The starting design is an antibody Fv directed at an archaeal HTH asnC-type domain-containing protein. HC and LC denote its heavy and light chains, each numbered sequentially, and residues without a chain label belong to the target.

Target: MMDDIDERILQALKENARMTYVDIGRAVGLSEGAVRNRIQALLDSGVIRRFTIEVATSVRVRALIMISVDPSTPTHAVSEAVGRMKVVERIYEITGEYDIAAVVASPSIEGVNRCIEEIRCIEGVERTNTMIVLRTL

Starting design: VH: QVQLQQSGPELEKPGASVKISCKASGYTFTKFHMNWVKQSHGKSLEWIGLIDPRDGETSYNQKFRGKATLTVDKSSSTAYMDLLSLTSEDSAVYFCARSQPVNLTLRYWGSGTPVTVSS VL: DIELTQSPAIMSASPGEKVTMTCSASSSVKGIHWYQQKSGTSPKRWIYDTSVLASGVPGRFSGSGSGNSYSLTISSVEAEDDATYYCQQGEDNRITFGSGTKVEIK

Modelled complex:
């Protein structure tokens, strides 16, 4: 169970994951050793899944690909196949006109087009509808 | 409607080479990978490799590097496999099989090409 | 490469019996495909993505599993199920087959 101090440590790391344990400790009122122990416990329990970076210097083409699946094919089988593609960042199984929404990113329009073509080759895919992302806010 | 038609049986001597073919029909050839699979008499299946007909890029089982070479002819929708420096251990039935680029399930198979290497 | 171990290598069953065969992977995979092959013929895709029956496959067949351990079950075998069944994985753009389970119907 996570306490208020753990939540404050997480908030500090969300703002700057490179904060030293000393600096985090100063912010939350703990020693460096206590911070280290708490962060390790959060990693061990899976509350912290991973550390990663956000990069703004790469130009990438993003698209939303909506996918309809033939009724005789399990939607899950199609979404797992789509999820194996390297350019796919996120997949949602959804309600409404379409069954799957995939967020893809590629260095080029040609890469997005290849992704669309490969998705259409997956057994059970009936239709796709692709929207190129103009800007991410 | 999808068909993979393989070339006929081959009888060869040790040291020779053989080229077998797999002619695809009923689908857009360049949108799917072509795989080759070896089955020795009464034995299990061994994957040799695959080729992407769009750009000719290949992925090989390490065991078959130097033994097998995969190529395609897009104009005839035909995949080829060259087997080099044949030995009796190459005697087998060789199948072509189509997979989608994602999730390498082998939905369609050719009828197989028997290759016999006699000493 | 990921090695697939199938068990048993050979089994006998009488019509109506339930049979289960297994496919064990040397490291975790995201799914397994199964093929049926009868003597002198090409393999046929039987089950794909672990549990999805290929078109025309009778409902008495089922597939299950995750991670390293997968199985194919025939709830009530019939004479036409006499065949060899192979499992297959396709991680990292590379394919590996299991050694097969021969099912003999008596």
């Amino acid at each position: 169970m996570m306490d208020d101090i753990d939540e404050r440590i997480l908030q500090a790391l969300k703002e700057n994951a490179r904060m030293t344990y000393v600096d985090i400790g100063r912010a939350v009122g703990l020693s460096e050793g206590a911070v280290r122990n708490r962060i390790q416990a959060l990693l061990d329990s899976g509350v912290i899944r991973r550390f990663t970076i956000e990069v703004a210097t790469s130009v990438r083409v993003r698209a939303l690909i909506m996918i309809s699946v033939d009724p005789s094919t399990p939607t899950h089988a199609v979404s797992e196949a789509v999820g194996r593609m390297k350019v796919v960042e996120r997949i949602y199984e959804i309600t409404g006109e379409y069954d799957i929404a995939a967020v893809v990113a590629s260095p080029s329009i040609e890469g997005v087009n290849r992704c669309i073509e490969e998705i259409r080759c997956i057994e059970g895919v009936e239709r796709t509808n692709t929207m190129i992302v103009l800007r991410t806010l | 409607q999808v068909q993979l038609q393989q070339s006929g049986p081959e009888l060869e001597k040790p040291g020779a080479s053989v080229k077998i073919s797999c002619k695809a029909s009923g689908y857009t050839f360049t949108k799917f990978h072509m795989n080759w699979v070896k089955q020795s008499h009464g034995k299990s299946l061994e994957w040799i490799g695959l080729i992407d007909p769009r750009d000719g890029e290949t992925s090989y089982n390490q065991k078959f590097r130097g033994k097998a070479t995969l190529t395609v002819d897009k104009s005839s929708s035909t995949a080829y496999m060259d087997l080099l420096s044949l030995t009796s251990e190459d005697s087998a039935v060789y199948f072509c099989a189509r997979s989608q680029p994602v999730n390498l399930t082998l939905r369609y198979w050719g009828s197989g090409t028997p290759v016999t290497v006699s000493s | 490469d990921i090695e697939l171990t199938q068990s048993p290598a050979i089994m006998s069953a009488s019509p109506g019996e339930k049979v289960t065969m297994t496919c064990s992977a040397s490291s975790s995979v995201k799914g397994i495909h199964w093929y049926q092959q009868k003597s002198g013929t090409s393999p046929k895709r039987w089950i794909y993505d672990t549990s999805v029956l290929a078109s025309g496959v009778p409902g008495r067949f089922s597939g299950s599993g995750s991670g390293n351990s997968y199985s194919l079950t025939i709830s009530s075998v019939e004479a036409e199920d006499d065949a060899t069944y192979y499992c297959q994985q396709g991680e990292d753009n590379r394919i590996t087959f299991g050694s097969g389970t021969k099912v003999e119907i008596k």

The HC lies against a target helix, with HC K31 and HC F32 on C121 and HC R54 next to R114 and E118. CDR-H3 reaches across to A81 and M85, while the LC covers P74, A77 and R84. Both chains meet at E123, which forms salt bridges with HC R107 and LC R45.

Every structure described here, and every gain, loss or tie, is computed rather than measured. Each variant is built on the best design so far, called the reference, and compared with it.

## Variant 1: HC T105S, LC A54D, LC R94I

These swaps fall in CDR-H3, CDR-L2 and CDR-L3, on residues with no lasting hold on the target. The variant's predicted affinity is lower than that of the reference. It has no reliable pose, and the contacts do not explain the loss.

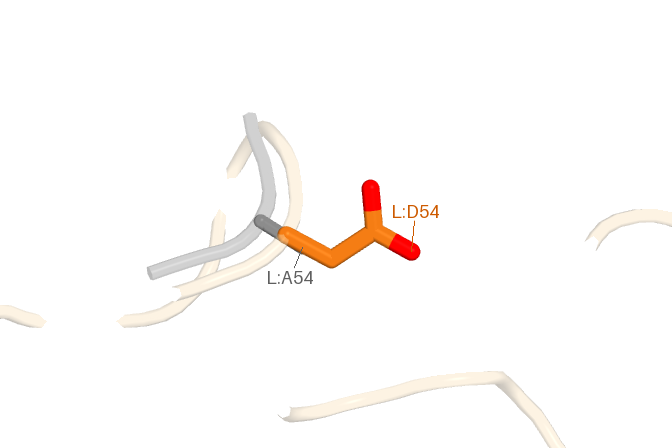
LC A54D has no target residue near enough to draw; in the close-ups, old side chains are gray, new ones orange and target residues blue. These views use one predicted model apiece and draw its polar contacts as dashes; the text goes by what most predictions agree on, which may be fewer bonds.

## Variant 2: HC K31F, HC R54Q, LC D49V

HC K31 rests on C121 and LC D49 on A77, while HC R54 pairs with E118 but also lies against the like-charged R114. The modelled effect on binding is negative. No dependable pose emerges, so the cost cannot be traced to any one of the charges removed.

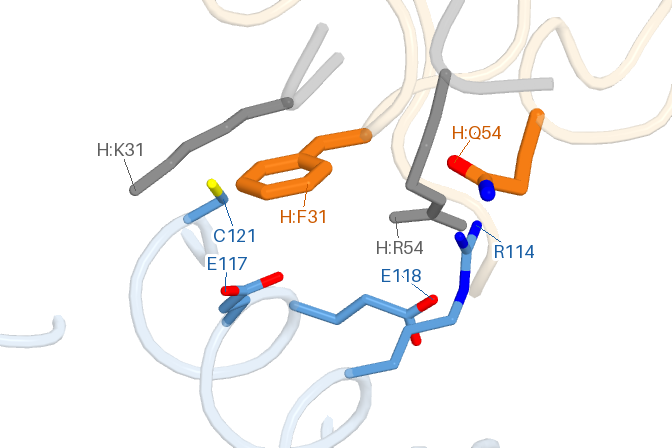
HC R54Q and HC K31F, with R114, E117, E118 and C121.

## Variant 3: HC P101F, HC R107Y

In CDR-H3, HC P101 leans on E118 and HC R107 forms a salt bridge with E123. The binder bearing aromatics at these positions is expected to engage the target less tightly than the reference. Its placement is uncertain, but neither ring can offer these glutamates a positive charge.

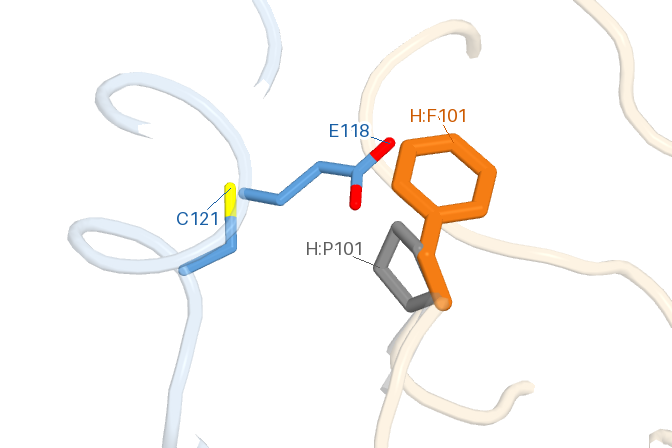
HC P101F, with E118 and C121.

## Variant 4: HC R107L, LC Y48Q

Both old residues lie against E123, the framework tyrosine adding a ring beside the arginine's charge. Computed affinity falls below that of the reference. There is no trustworthy pose to inspect, though stripping both charge and aromatic surface from around E123 is a plausible cause.

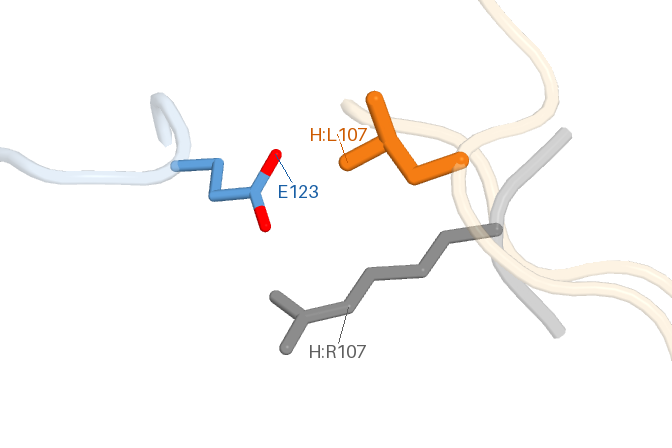
HC R107L, with E123.

## Variant 5: HC F32I, HC N103Q

HC F32 sits against C121, and HC N103 only grazes A81 and R84. The predicted effect is negative, and the pose is unresolved. A branched isoleucine may cover the cysteine less well than a flat ring, but the longer amide could equally be responsible.

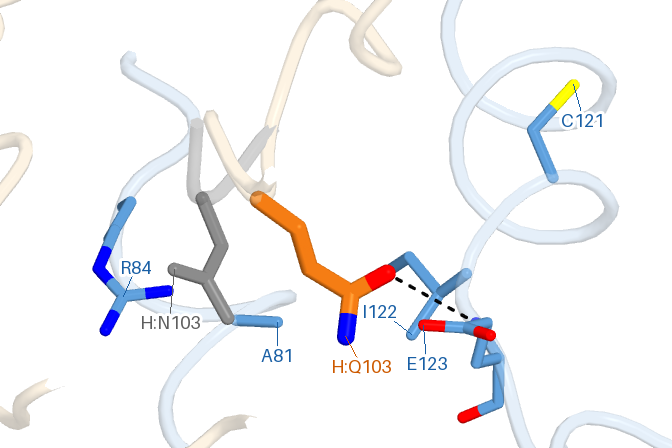
HC N103Q, with A81, R84, C121, I122 and E123.

## Variant 6: HC R107Y

This swap replaces the arginine paired with E123 and nothing else. The binder is modelled to engage the target less tightly than the reference. Although the pose is again uncertain, the cost now belongs to a single position. Loss of the salt bridge is the likely reason, which also fits variants 3 and 4.

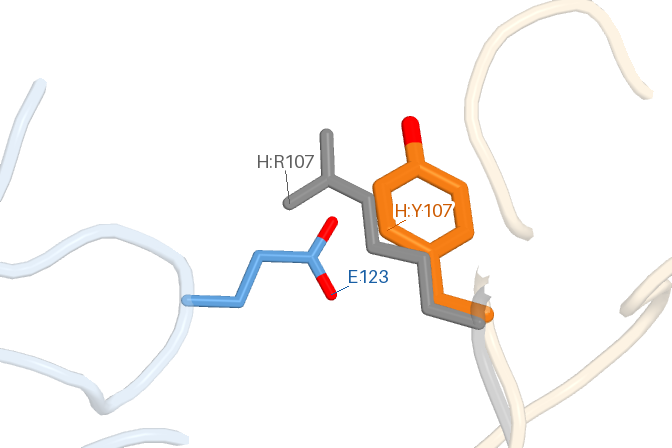
HC R107Y, with E123.

## Variant 7: HC P101K

The proline against E118 becomes a flexible, positively charged lysine. Predicted affinity is higher, and this variant becomes the reference.

The contacts do not readily explain it. The lysine has no steady partner, HC R54 loses its hold on R114 and E118, and HC V102 leaves A81. A positive charge near acidic E118 may help at a distance, or the loop may benefit from losing proline's constraint.

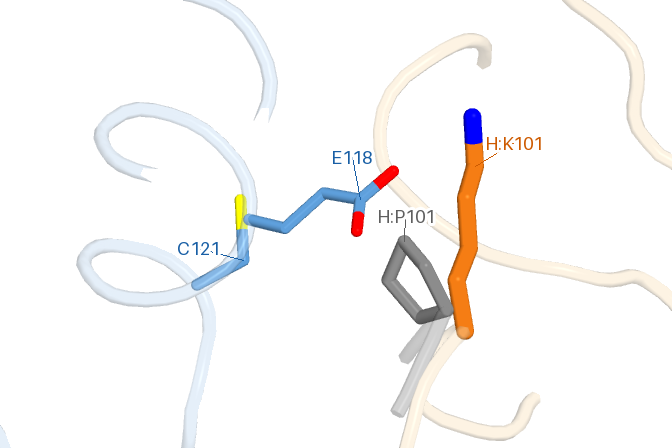
HC P101K, with E118 and C121.

## Variant 8: LC G31Y, LC E91W

LC G31 just brushes R84, and LC E91 forms a salt bridge with it in the current reference. The computed effect on binding is strongly negative, with no credible pose. These large rings may crowd R84, and the tryptophan also removes its acidic partner.

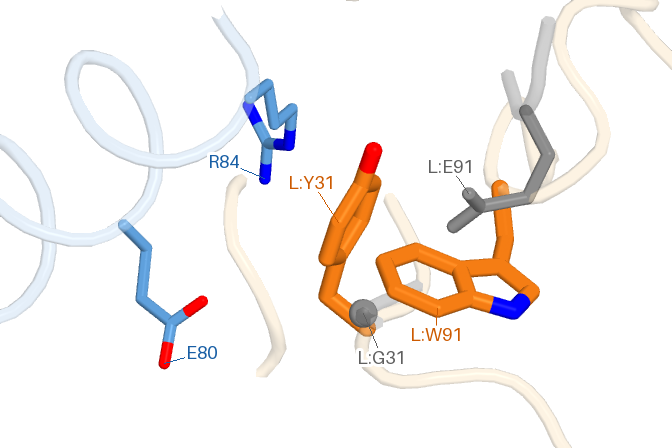
LC G31Y and LC E91W, with E80 and R84.

## Variant 9: HC R54H, HC N103L

HC R54 is now merely a like charge near R114, and HC N103 rests on A81. The binder is expected to engage the target about as tightly as the reference, so neither swap is kept.

The histidine finds no regular contact, the leucine lies against R84, and LC D49 comes off A77. The swaps could each be neutral, or relief of charge repulsion could be offset by a cost elsewhere.

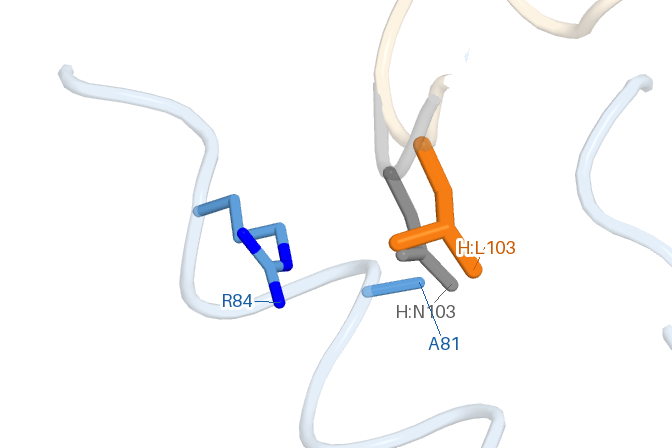
HC N103L, with A81 and R84.

## Variant 10: HC K31I, HC Q100H, LC D49Y

HC K31 touches C121, and LC D49 touches A77. HC Q100 lies on I122 and hydrogen-bonds to the E123 backbone. Modelled affinity is higher than that of the reference, and all three swaps are carried forward.

HC I31 stays on C121. HC H100 nestles against E118, C121 and I122, hydrogen-bonding to the E118 backbone. LC Y49 spreads over T73, A77 and E123 and bonds to the E123 backbone. Elsewhere, the HC V102 backbone bonds to R84, and LC K30 reaches E80. Fuller coverage by the rings probably helps, as may removing an aspartate near acidic residues, but the credit cannot be divided.

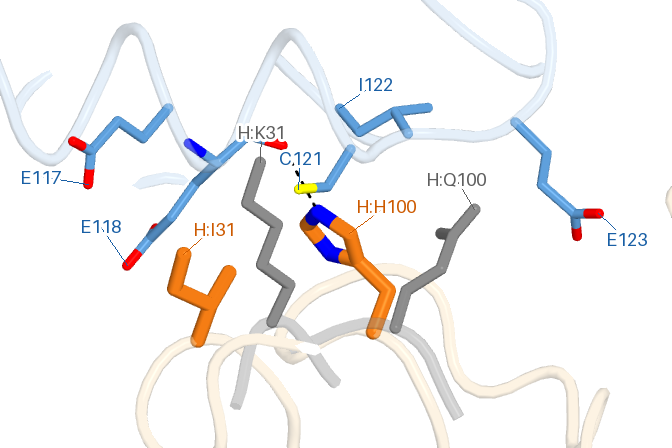
HC Q100H and HC K31I, with E117, E118, C121, I122 and E123.

## Variant 11: HC T105N, LC Y48W

HC T105 makes glancing contact with E123, while LC Y48 lies against it. The predicted effect is positive, making this the new reference.

LC W48 spans T73 and E123, whereas HC N105 has no steady contact. Next door, LC Y49 gives up T73 and its E123 backbone bond, instead touching H76 and hydrogen-bonding to E80. The larger indole seems the likelier contributor, though it is not tested alone.

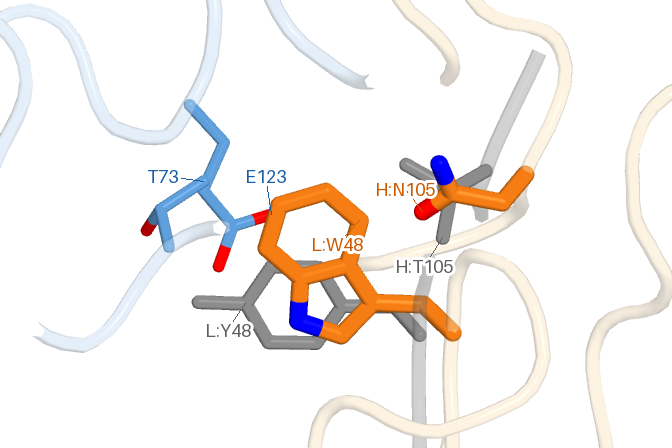
LC Y48W and HC T105N, with T73 and E123.

## Variant 12: HC I31K, HC H100Q, LC Y49D

These swaps reverse variant 10. In the reference, HC I31 covers E118 and C121, HC H100 sits against both and I122, and LC Y49 contacts H76, A77 and E80. The binder is predicted to engage the target far less tightly.

The lysine keeps only C121, the glutamine returns to I122 and the E123 backbone, and the aspartate keeps only A77. LC W48 picks up A77, but HC R54 slips off R114 and HC V102 off R84. The thinner interface suggests that the reversed set matters as a group.

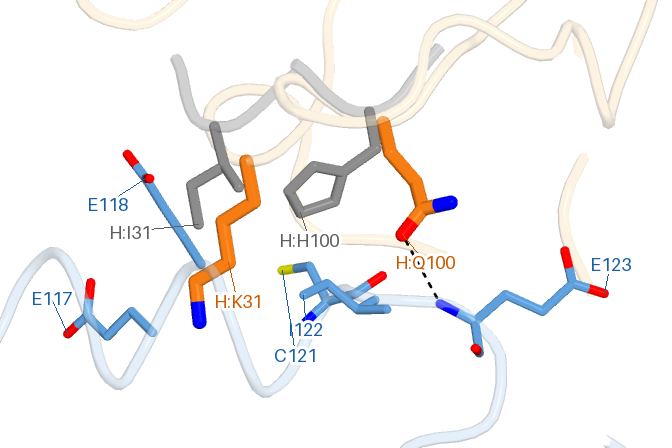
HC H100Q and HC I31K, with E117, E118, C121, I122 and E123.

## Variant 13: HC H100M, HC K101N

HC H100 is bonded to the E118 backbone and tucked against C121 and I122, while HC K101 only skims E118. Computed affinity is far lower, and no convincing pose is found. Methionine cannot reproduce the histidine's hydrogen bond, and asparagine removes the charge near E118, so either could contribute.

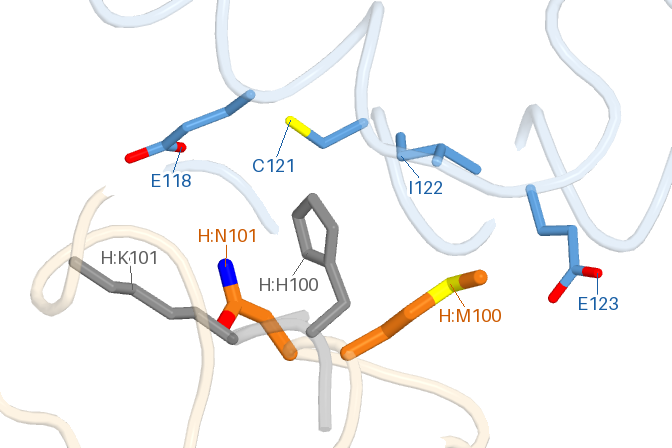
HC H100M and HC K101N, with E118, C121, I122 and E123.

## Variant 14: HC R54H, LC A54S

HC R54 again pairs with E118 while pressing against the like-charged R114. LC A54 has no regular target contact. The expected effect on binding is positive, and both swaps enter the reference.

HC H54 rests on R114 without the E118 salt bridge, LC S54 remains uninvolved, and HC N103 gains a hydrogen bond to R84. A mostly neutral ring plausibly suits R114 better than another arginine. The same swap is part of a tie in variant 9, however, so any benefit may depend on its surroundings, including HC N103.

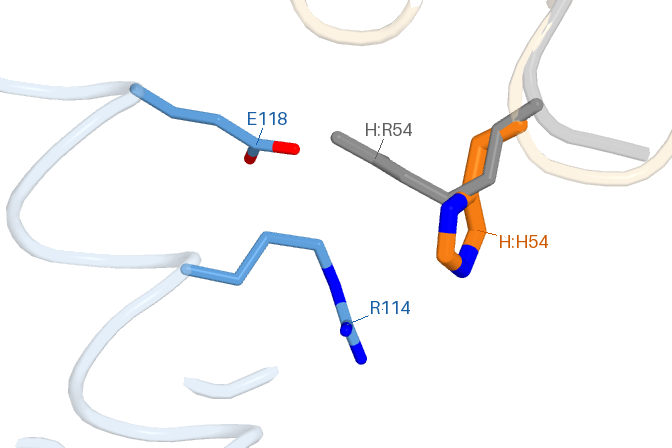
HC R54H, with R114 and E118.

## Variant 15: HC N105T, LC E91K

Neither old residue holds a steady target contact in this reference. The binder is modelled to engage the target less tightly. The new residues also stay clear, so direct contacts offer no explanation. The charge reversal may be unfavorable near R84, the earlier partner of LC E91.

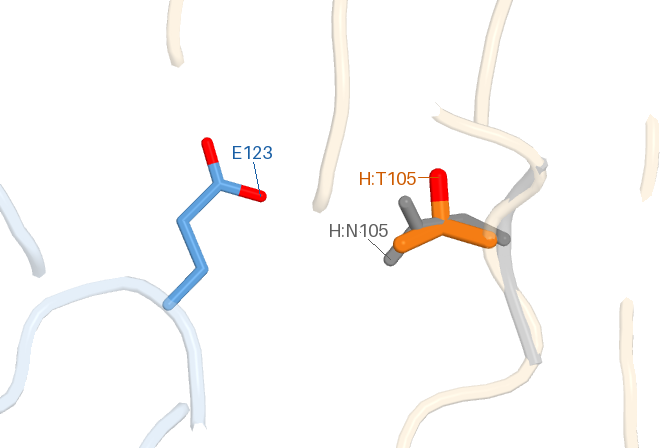
HC N105T, with E123.

## Variant 16: HC R107S, LC Y49D

HC R107 pairs with E123, and LC Y49 covers P74 and A77 while hydrogen-bonding to E80. Predicted affinity is far below that of the reference, and the pose is unreliable. Serine cannot supply the salt bridge, and aspartate would put a negative charge near E80, so both probably hurt.

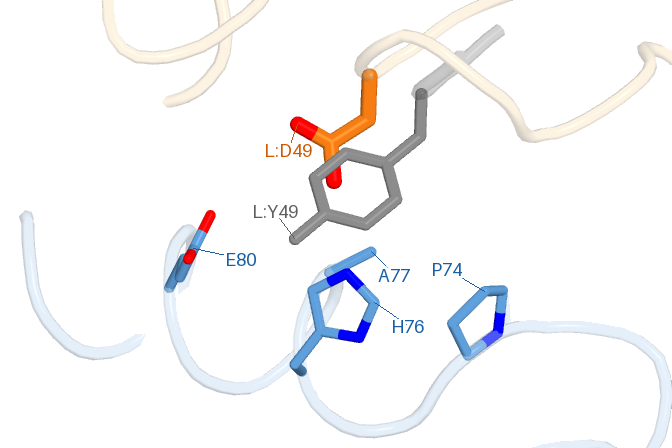
LC Y49D, with P74, H76, A77 and E80.

## Variant 17: HC H100Q, LC K30R

HC H100 contacts E118, C121 and I122, while LC K30 sits near the like-charged R84. The computed effect is strongly negative.

The glutamine touches I122 and bonds to the C121 and E123 backbones but loses E118. LC R30 retains the like-charge pairing. New contacts of HC I31 with E117 and HC H54 with R114 evidently do not compensate. Losing the histidine is the likelier cause, since variants 12 and 13 also remove it, though never alone.

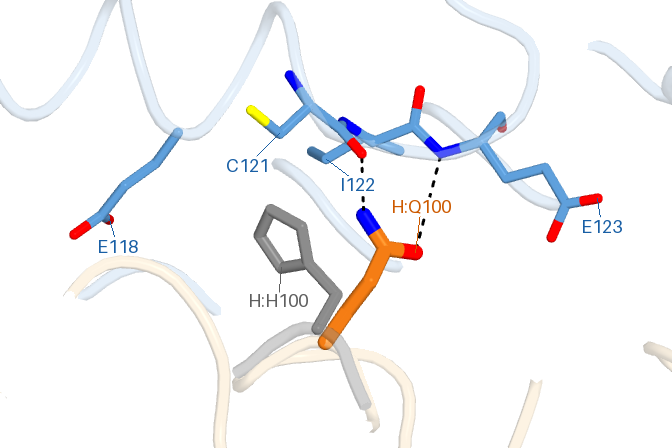
HC H100Q, with E118, C121, I122 and E123.

## The final design and what the target wants

The best design is variant 14, predicted to bind far better than the start, with a moderately confident interface. It carries HC K31I, R54H, Q100H, P101K and T105N, plus LC Y48W, D49Y and A54S.

Final design: VH: QVQLQQSGPELEKPGASVKISCKASGYTFTIFHMNWVKQSHGKSLEWIGLIDPHDGETSYNQKFRGKATLTVDKSSSTAYMDLLSLTSEDSAVYFCARSHKVNLNLRYWGSGTPVTVSS VL: DIELTQSPAIMSASPGEKVTMTCSASSSVKGIHWYQQKSGTSPKRWIWYTSVLSSGVPGRFSGSGSGNSYSLTISSVEAEDDATYYCQQGEDNRITFGSGTKVEIK

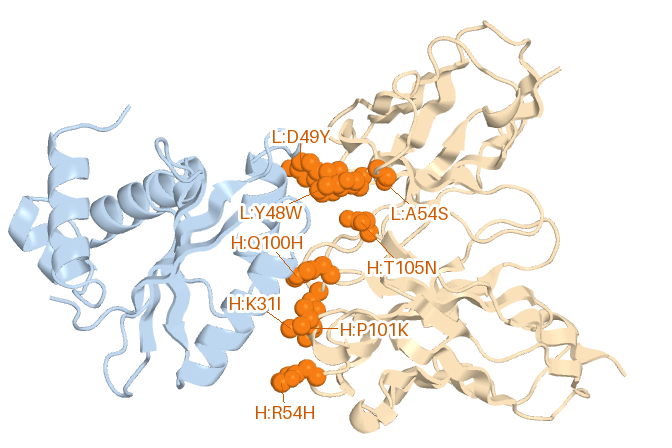
The whole final complex, with the target pale blue, the binder pale orange and side chains that differ from the start as orange spheres.

The predictions favor positive charge facing the target's glutamates: HC R107 and LC R45 at E123, and HC K101, which in the final model forms a salt bridge with E118. Only HC 101 and HC 107 are tested by single swaps, so the remaining preferences are less certain.

Around C121 and I122, they favor nonpolar cover from HC I31, F32 and V102, together with HC H100, a ring that can also bond to the E118 backbone. Across T73, P74 and A77, they favor large aromatics with hydrogen-bond donors, LC W48 reaching E123 and LC Y49 reaching E80. Beside the target's arginines, largely neutral polar residues appear to fit: HC H54 at R114 and HC N103 at R84.

The predictions argue against replacing HC R107 or HC H100, returning aspartate to LC 49, putting bulky rings at LC 31 and LC 91 together, or adding positive charge near R84.